Side-chain changes in a nanobody against a DUF5062 protein

The target was a DUF5062 domain-containing protein from Pseudomonadota: MSKLPNEAELFKKALQVGAVYAKKRAYGEIEETDSVKLKVEFIYKVLVEDKLIQPLAKENISDPNMRHKLALWLSRQLPEGHALLKE

The starting binder was a 125-residue nanobody: EVQLVESGGGLVQAGGSLRLFCAASGFTFSDYVMAWLRQAPGKRREWVAYITSDGSTNYADSVRDRFTISRDNAKNTVSLQMNSLKPEDTAIYFCAADGFSSLIFRRFQRLIDHWGQGTQVTVSS

Predicted starting complex, target first:
């Protein structure tokens, strides 16, 4: 499996950026007190619904795989040379 | 093709009971969270009850202790037993399915995977 540099930080930022996107698109708002599991599922579904990411095959849907997808989505939005893309 | 087909709606007097059924096809039923939602005239659609794939249930406060959701994975059906019906229970009742979280039904209805077409329940005083 390809592990991203700074994947945990990329994931955390993906939730932040995704939440802003979801609110602008009127999907709803997550709250600080919501579980990380709910936040991941919500953002994942928003990005799939708007075709910003390709959905995982059903047999591969899991919390770790969804977190990885979100981190990848955020990493593709960063400029080359960004600190989060470096080891 | 995914289908959710509701039945069992009708007219009933206040204090009465009805049982709604939802027949599901076109997906692996046992993997999904199933729910009932309702929309009263002039109101937003609201969640009523959900039942997880392993059988855990949750209910909106307005129906708790009066409504019971159940599922039969062998028959691909979900049902809603509605007792002590009140005029405010009058609504179109929708069966719904989602492969992820039960909180999707409560807060993020635009993201629910599948919907039925609904069945009318009318409770007269």
């Amino acid at each position: 499996m390809s592990k991203l540099p700074n994947e945990a930080e990329l994931f955390k930022k993906a939730l932040q950026v995704g939440a802003v996107y979801a609110k602008k698109r009127a999907y709803g708002e997550i709250e600080e007190t919501d579980s990380v599991k709910l936040k991941v599922e919500f953002i994942y579904k928003v990005l799939v619904e708007d075709k910003l990411i390709q959905p995982l095959a059903k047999e591969n849907i899991s919390d770790p795989n969804m977190r990885h997808k979100l981190a990848l989505w955020l990493s593709r939005q960063l400029p080359e040379g960004h600190a989060l893309l470096k080891e | 093709e995914v289908q959710l087909v509701e039945s069992g709606g009708g007219l009933v007097q206040a204090g009465g009971s009805l049982r709604l059924f939802c027949a599901a096809s076109g997906f692996t039923f046992s993997d999904y969270v199933m729910a009932w939602l309702r929309q009263a005239p002039g109101k937003r659609r609201e969640w009523v009850a959900y039942i997880t794939s392993d059988g855990s249930t949750n209910y909106a406060d307005s129906v708790r202790d009066r409504f019971t959701i159940s599922r039969d994975n062998a028959k691909n059906t979900v049902s809603l037993q509605m007792n002590s019906l009140k005029p405010e229970d009058t609504a179109i009742y929708f069966c719904a399915a989602d492969g992820f979280s039960s909180l999707i039904f409560r807060r993020f209805q635009r993201l629910i995977d599948h919907w039925g077409q609904g069945t009318q329940v009318t409770v007269s005083s």

The target site combined a helical face, carrying Leu38, Glu41, Phe42 and Lys45, with the largely loop stretch from Arg25 to Asp34. The nanobody engaged it through its third complementarity-determining region, CDR3. Numbering is sequential along each chain and follows no antibody scheme. All structures and outcomes here were computed, and none was measured in an assay.

The first variant changed the binder's serine 101 to proline, at a CDR3 position that only grazed target Leu38 and Glu41. According to the prediction, it bound about as well as the starting design, which was kept. Proline rested against target Glu41, suggesting that its ring was tolerated here but added little.

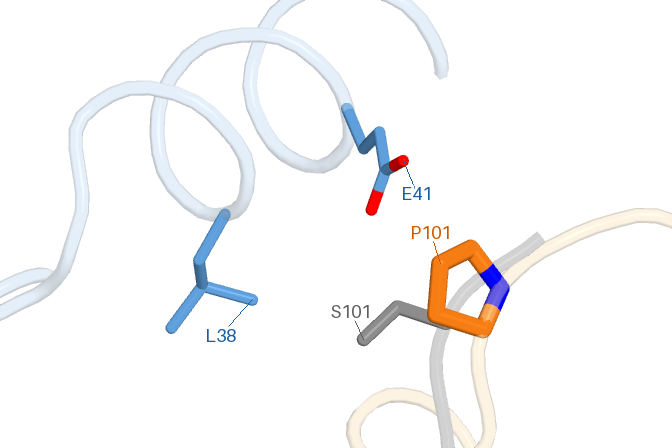
Serine 101 to proline beside target Leu38 and Glu41, with the old side chain gray, the new one orange and target residues blue. Throughout, dashed lines are the polar contacts of just the one model drawn; the text counts only contacts that most of the models share.

Next came arginine 110 to leucine in CDR3. The arginine hydrogen-bonded to the backbone of target Arg25 and Ala26 and lay against Tyr27. I'd call this a predicted loser for binding. Leucine kept the Tyr27 contact, but its side chain could not donate hydrogen bonds, which probably explained the loss.

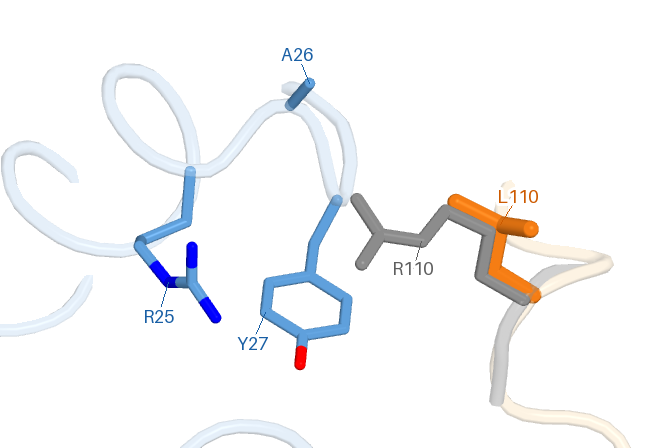
Arginine 110 to leucine, with target Arg25, Ala26 and Tyr27.

Serine 101 to lysine was combined with phenylalanine 108 to lysine and arginine 110 to tryptophan. Binder Phe108 sat against target Gly28, Glu29 and Phe42, next to the backbone held by the arginine. This variant was a far weaker binder in the model. It had no reliable placement, so I could not divide the blame.

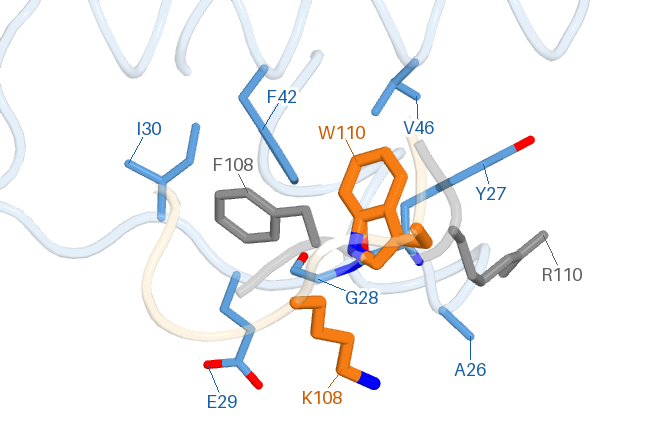
Phenylalanine 108 to lysine and arginine 110 to tryptophan, near target Tyr27, Gly28, Glu29 and Phe42.

Arginine 107 to serine came with phenylalanine 108 to methionine. Binder Arg107 formed a salt bridge with target Asp34 and a hydrogen bond to the backbone of Glu29, which the phenylalanine also touched. The substitutions greatly reduced predicted affinity. The bound arrangement was uncertain, though removing both a charge pair and an aromatic ring plausibly released the target loop.

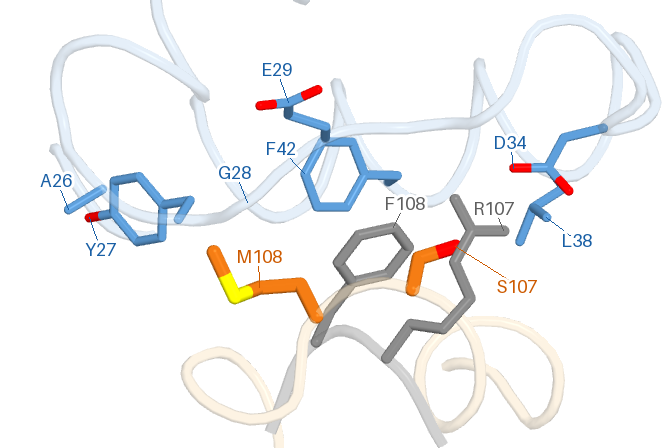
Arginine 107 to serine and phenylalanine 108 to methionine, near target Glu29, Asp34 and Phe42.

Arginine 110 to phenylalanine, on its own, replaced the side chain that met target Arg25, Ala26 and Tyr27. The modelled grip loosened sharply, leaving no trustworthy pose. Like leucine, phenylalanine lacked side-chain donors, and its rigid ring may also have fitted less easily.

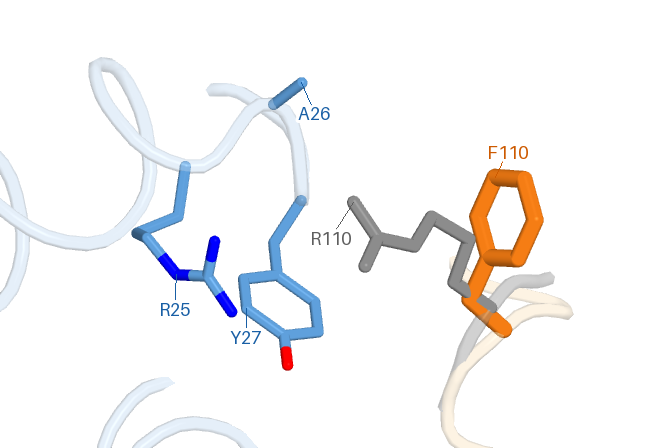
Arginine 110 to phenylalanine, with target Arg25, Ala26 and Tyr27.

Aspartate 31 to glutamine, in CDR1, was paired with arginine 107 to histidine. The aspartate merely brushed target Lys58, whereas the arginine held Glu29 and Asp34. This mutant was expected to bind much less avidly than the starting design. Its position was unresolved, but I suspected that histidine, shorter and mostly neutral, could not maintain the salt bridge.

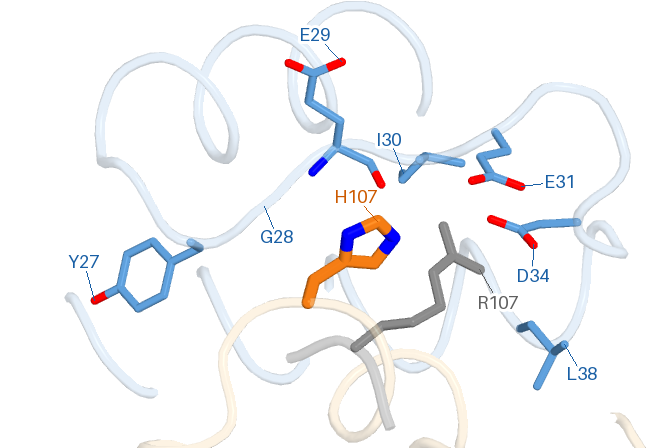
Arginine 107 to histidine, near target Glu29, Glu31 and Asp34.

Arginine 107 to histidine returned with phenylalanine 108 to leucine and leucine 111 to arginine. While the first two positions held the target loop, binder Leu111 nestled against target Tyr27, Phe42, Lys45 and Val46, its backbone hydrogen-bonding to Lys45. According to the prediction, the variant bound far worse. No dependable complex emerged, and placing a charge in that largely hydrophobic patch was only one possible cause.

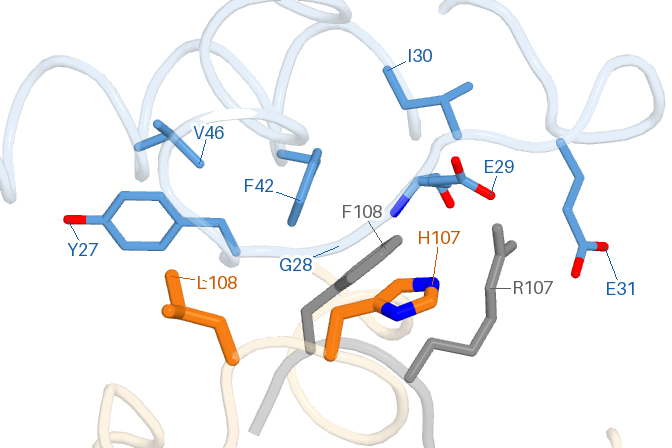
Arginine 107 to histidine and phenylalanine 108 to leucine, near target Gly28, Glu29 and Phe42.

Serine 101 to proline was then joined by arginine 110 to glycine, altering the light touch on target Glu41 and the bonds to Arg25 and Ala26. I'd call the pair a heavy loser for predicted binding. The model could not settle on a pose. Since proline alone had been neutral, glycine was the likelier cause.

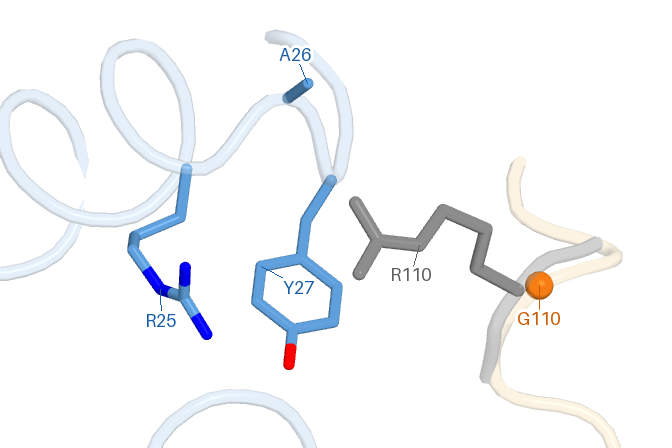
Arginine 110 to glycine, with target Arg25, Ala26 and Tyr27.

Valine 33 to threonine in CDR1 and phenylalanine 105 to isoleucine in CDR3 changed residues with no persistent target contact. This variant was a stronger predicted binder and became the best design so far. Neither new residue made steady contact either, so the contacts did not explain the gain.

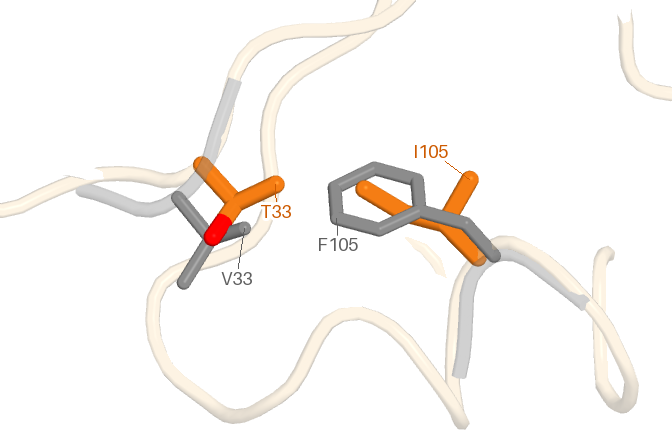
Valine 33 to threonine and phenylalanine 105 to isoleucine, with no target residue close enough to draw.

On that background came serine 102 to alanine, at another CDR3 position without a steady partner. The substitution enhanced computed affinity and was carried forward. Alanine also made no lasting contact, so any effect was presumably indirect, perhaps through the shape of CDR3.

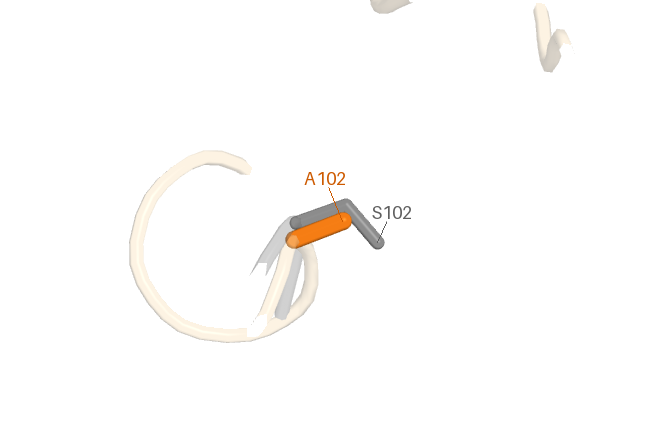
Serine 102 to alanine, with no target residue close enough to draw.

Threonine 33 to valine, a reversion, accompanied aspartate 54 to glycine in CDR2. Neither old residue engaged the target consistently. The predicted grip loosened. The replacements made no steady contact, but a hydrogen bond that had by then formed between the backbone of binder Ser101 and target Glu41 disappeared, hinting at an indirect shift in CDR3.

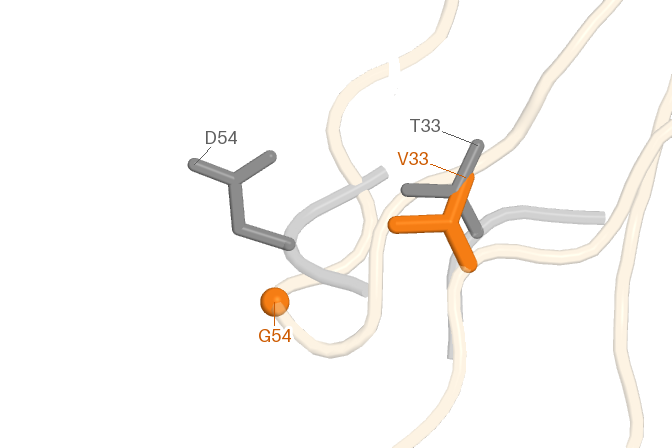
Threonine 33 to valine and aspartate 54 to glycine, with no target residue close enough to draw.

Aspartate 31 to asparagine, serine 101 to proline and aspartate 113 to phenylalanine came together. In the binder, Asp31 had no steady partner, the Ser101 backbone bonded to target Glu41, and Asp113 formed a salt bridge with target Lys45. The mutant was expected to bind far less avidly than the best design so far, and could not be placed reliably. Losing the salt bridge may have mattered, as might proline's lack of an amide hydrogen now that this backbone was engaged.

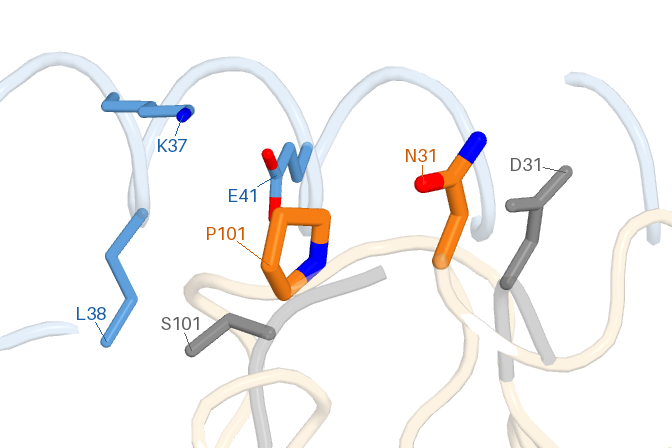
Serine 101 to proline and aspartate 31 to asparagine, with target Lys37, Leu38 and Glu41.

Another variant combined alanine 102 to proline, leucine 103 to glutamate and phenylalanine 108 to tyrosine. The alanine had no regular contact, the leucine leaned on target Leu38, and the phenylalanine met Gly28, Glu29 and Phe42. According to the prediction, it bound better, and all three substitutions were kept. Proline made no steady contact, glutamate still touched Leu38, and tyrosine preserved the ring's packing while adding a hydrogen bond to the Glu29 backbone. Binder Ile104 and Leu111 also gained contact with target Glu41 and Glu49, respectively. The added bond or a stiffer CDR3 could have helped, but neither was isolated.

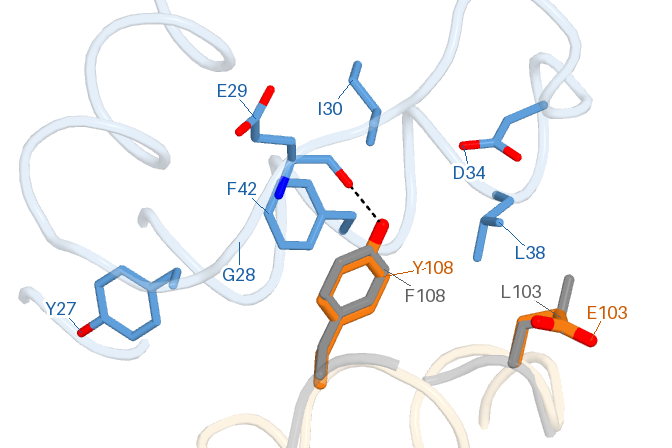
Phenylalanine 108 to tyrosine and leucine 103 to glutamate, near target Gly28, Glu29, Leu38 and Phe42.

Phenylalanine 100 to lysine was paired with glutamate 103 to threonine. The phenylalanine lay among target Glu41, Tyr44, Lys45, Ile61 and Met66, and the glutamate against Leu38. I'd call this a predicted loser by a wide margin. Threonine retained Leu38, but lysine reached only Glu41 and Lys45. Binder Ser101 and Ile104 also lost contacts with the helix, although Arg107 gained a salt bridge to target Glu31. Removing the ring from its hydrophobic surroundings seemed the likeliest problem.

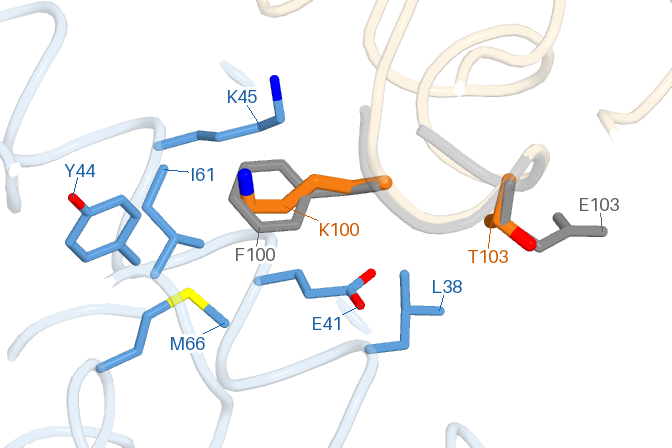
Phenylalanine 100 to lysine and glutamate 103 to threonine, near target Leu38, Tyr44, Ile61 and Met66.

Serine 101 to proline and arginine 110 to glycine were tried again on the updated design. Serine now bonded to target Glu41 through both backbone and side chain, while arginine still held the backbone of Arg25 and Ala26, despite the nearby positive charge of Arg25. This variant was a far weaker predicted binder, with no credible pose. Both substitutions removed hydrogen-bond donors, so both could have contributed.

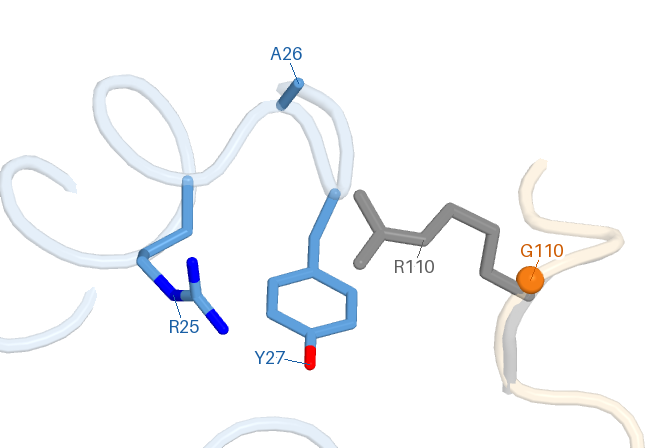
Arginine 110 to glycine, with target Arg25, Ala26 and Tyr27.

Isoleucine 104 to leucine came with tyrosine 108 to phenylalanine and arginine 110 to glycine. The isoleucine touched target Leu38, Glu41, Phe42 and Lys45, and the other two bonded to the target backbone. The substitutions reduced modelled affinity. Leucine lost Lys45, phenylalanine lost the Glu29 hydrogen bond, and glycine had no stable contact, any of which could have cost binding. The contacts did not explain why this loss was milder than in the other variants with binder Gly110.

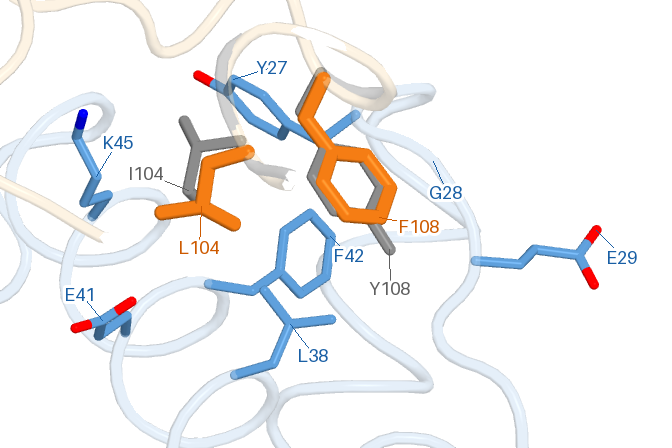
Tyrosine 108 to phenylalanine and isoleucine 104 to leucine, near target Glu29, Leu38, Phe42 and Lys45.

Arginine 107 to histidine was combined with leucine 111 to phenylalanine. The arginine held target Glu29 and Asp34, and the leucine occupied the patch around Tyr27, Phe42 and Val46. The computed grip loosened greatly, and the pose became uncertain. Every variant replacing binder Arg107 had fared very poorly, which suggested that it mattered, though it was never changed alone.

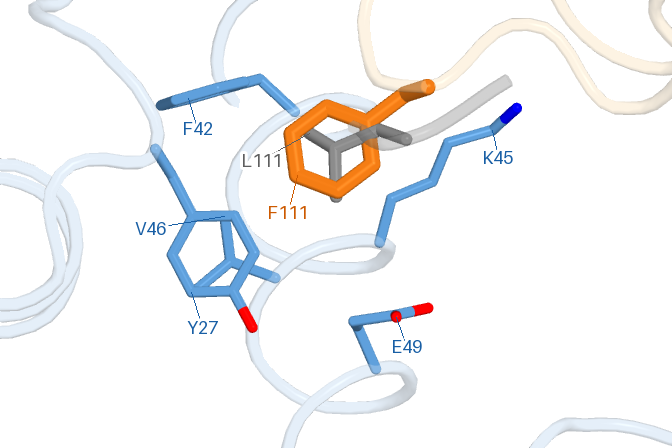
Leucine 111 to phenylalanine, with target Tyr27, Phe42, Lys45, Val46 and Glu49.

Phenylalanine 100 to tyrosine, serine 101 to glutamate and isoleucine 104 to glutamate altered residues that all contacted target Glu41. The mutant was expected to bind far less avidly than the best design so far. Without a reliable complex, I could only infer that the new carboxylates were repelled by Glu41 or spoiled the hydrophobic packing nearby.

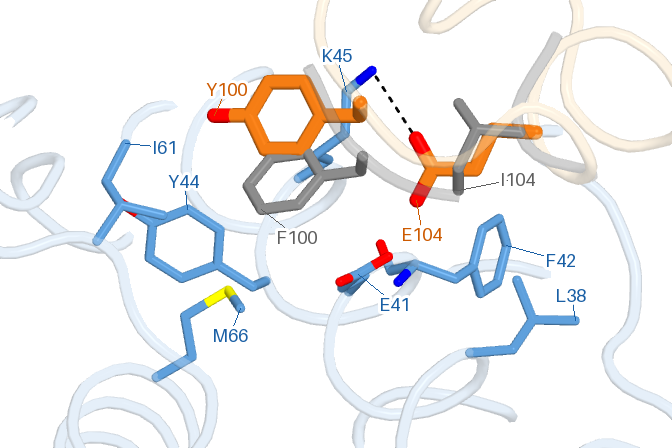
Phenylalanine 100 to tyrosine and isoleucine 104 to glutamate, near target Glu41, Phe42, Tyr44 and Met66.

Leucine 111 to tyrosine changed the residue lying against target Tyr27, Phe42, Lys45, Val46 and Glu49. According to the prediction, this variant bound worse. Tyrosine kept those partners and the backbone bond to Lys45, and binder Tyr108 gained contact with target Leu38. However, binder Arg110 lost its hydrogen bonds to target Arg25 and Ala26, so the larger ring may have displaced its neighbour.

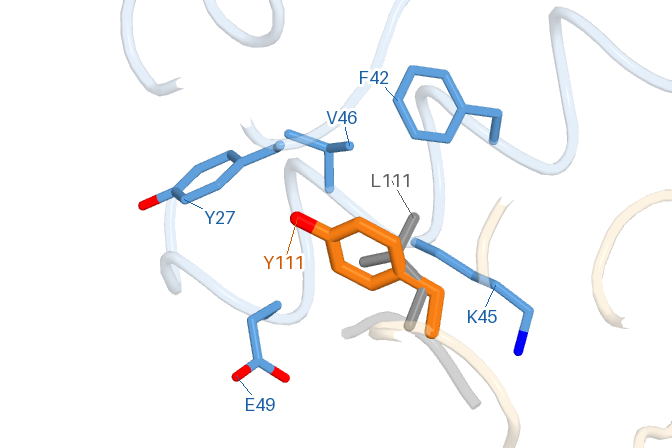
Leucine 111 to tyrosine, with target Tyr27, Phe42, Lys45, Val46 and Glu49.

The best design overall carried valine 33 to threonine, serine 102 to proline (by way of alanine), leucine 103 to glutamate, phenylalanine 105 to isoleucine and phenylalanine 108 to tyrosine. It was predicted to bind far better than the starting design, with a confidently modelled interface.

Its sequence was: EVQLVESGGGLVQAGGSLRLFCAASGFTFSDYTMAWLRQAPGKRREWVAYITSDGSTNYADSVRDRFTISRDNAKNTVSLQMNSLKPEDTAIYFCAADGFSPEIIRRYQRLIDHWGQGTQVTVSS

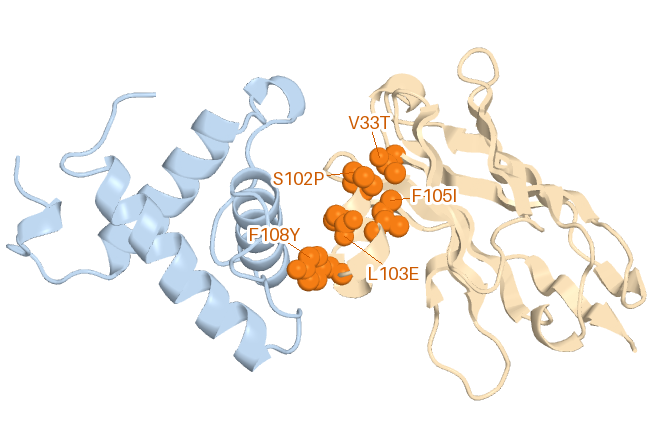
The final complex, with the target pale blue, the binder pale orange and side chains that differ from the start as orange spheres.

Against this target, the predictions favored a CDR3 with hydrophobic contacts on the helix and hydrogen-bond donors facing the exposed backbone beside it. On the binder, that meant aromatic Phe100 near target Tyr44, Ile61 and Met66, and aliphatic Ile104 and Leu111 around target Phe42. It also meant Arg107 reaching target Asp34, Arg110 bonding to the backbone of target Arg25 and Ala26, and an aromatic residue at 108, where tyrosine could also bond to target Glu29. Binder Ser101 supplied a small polar partner for target Glu41, and binder Asp98 and Asp113 paired with target Lys45.

The predictions disfavored removing the donors at binder position 110 or enlarging 111 to an aromatic ring. They also went against combinations that replaced Arg107 or Asp113, or put charges at 100, 104, 108 or 111. Every predicted gain preserved the main contacts and included a change at 33, 102 or 105, binder positions with no steady contact of their own.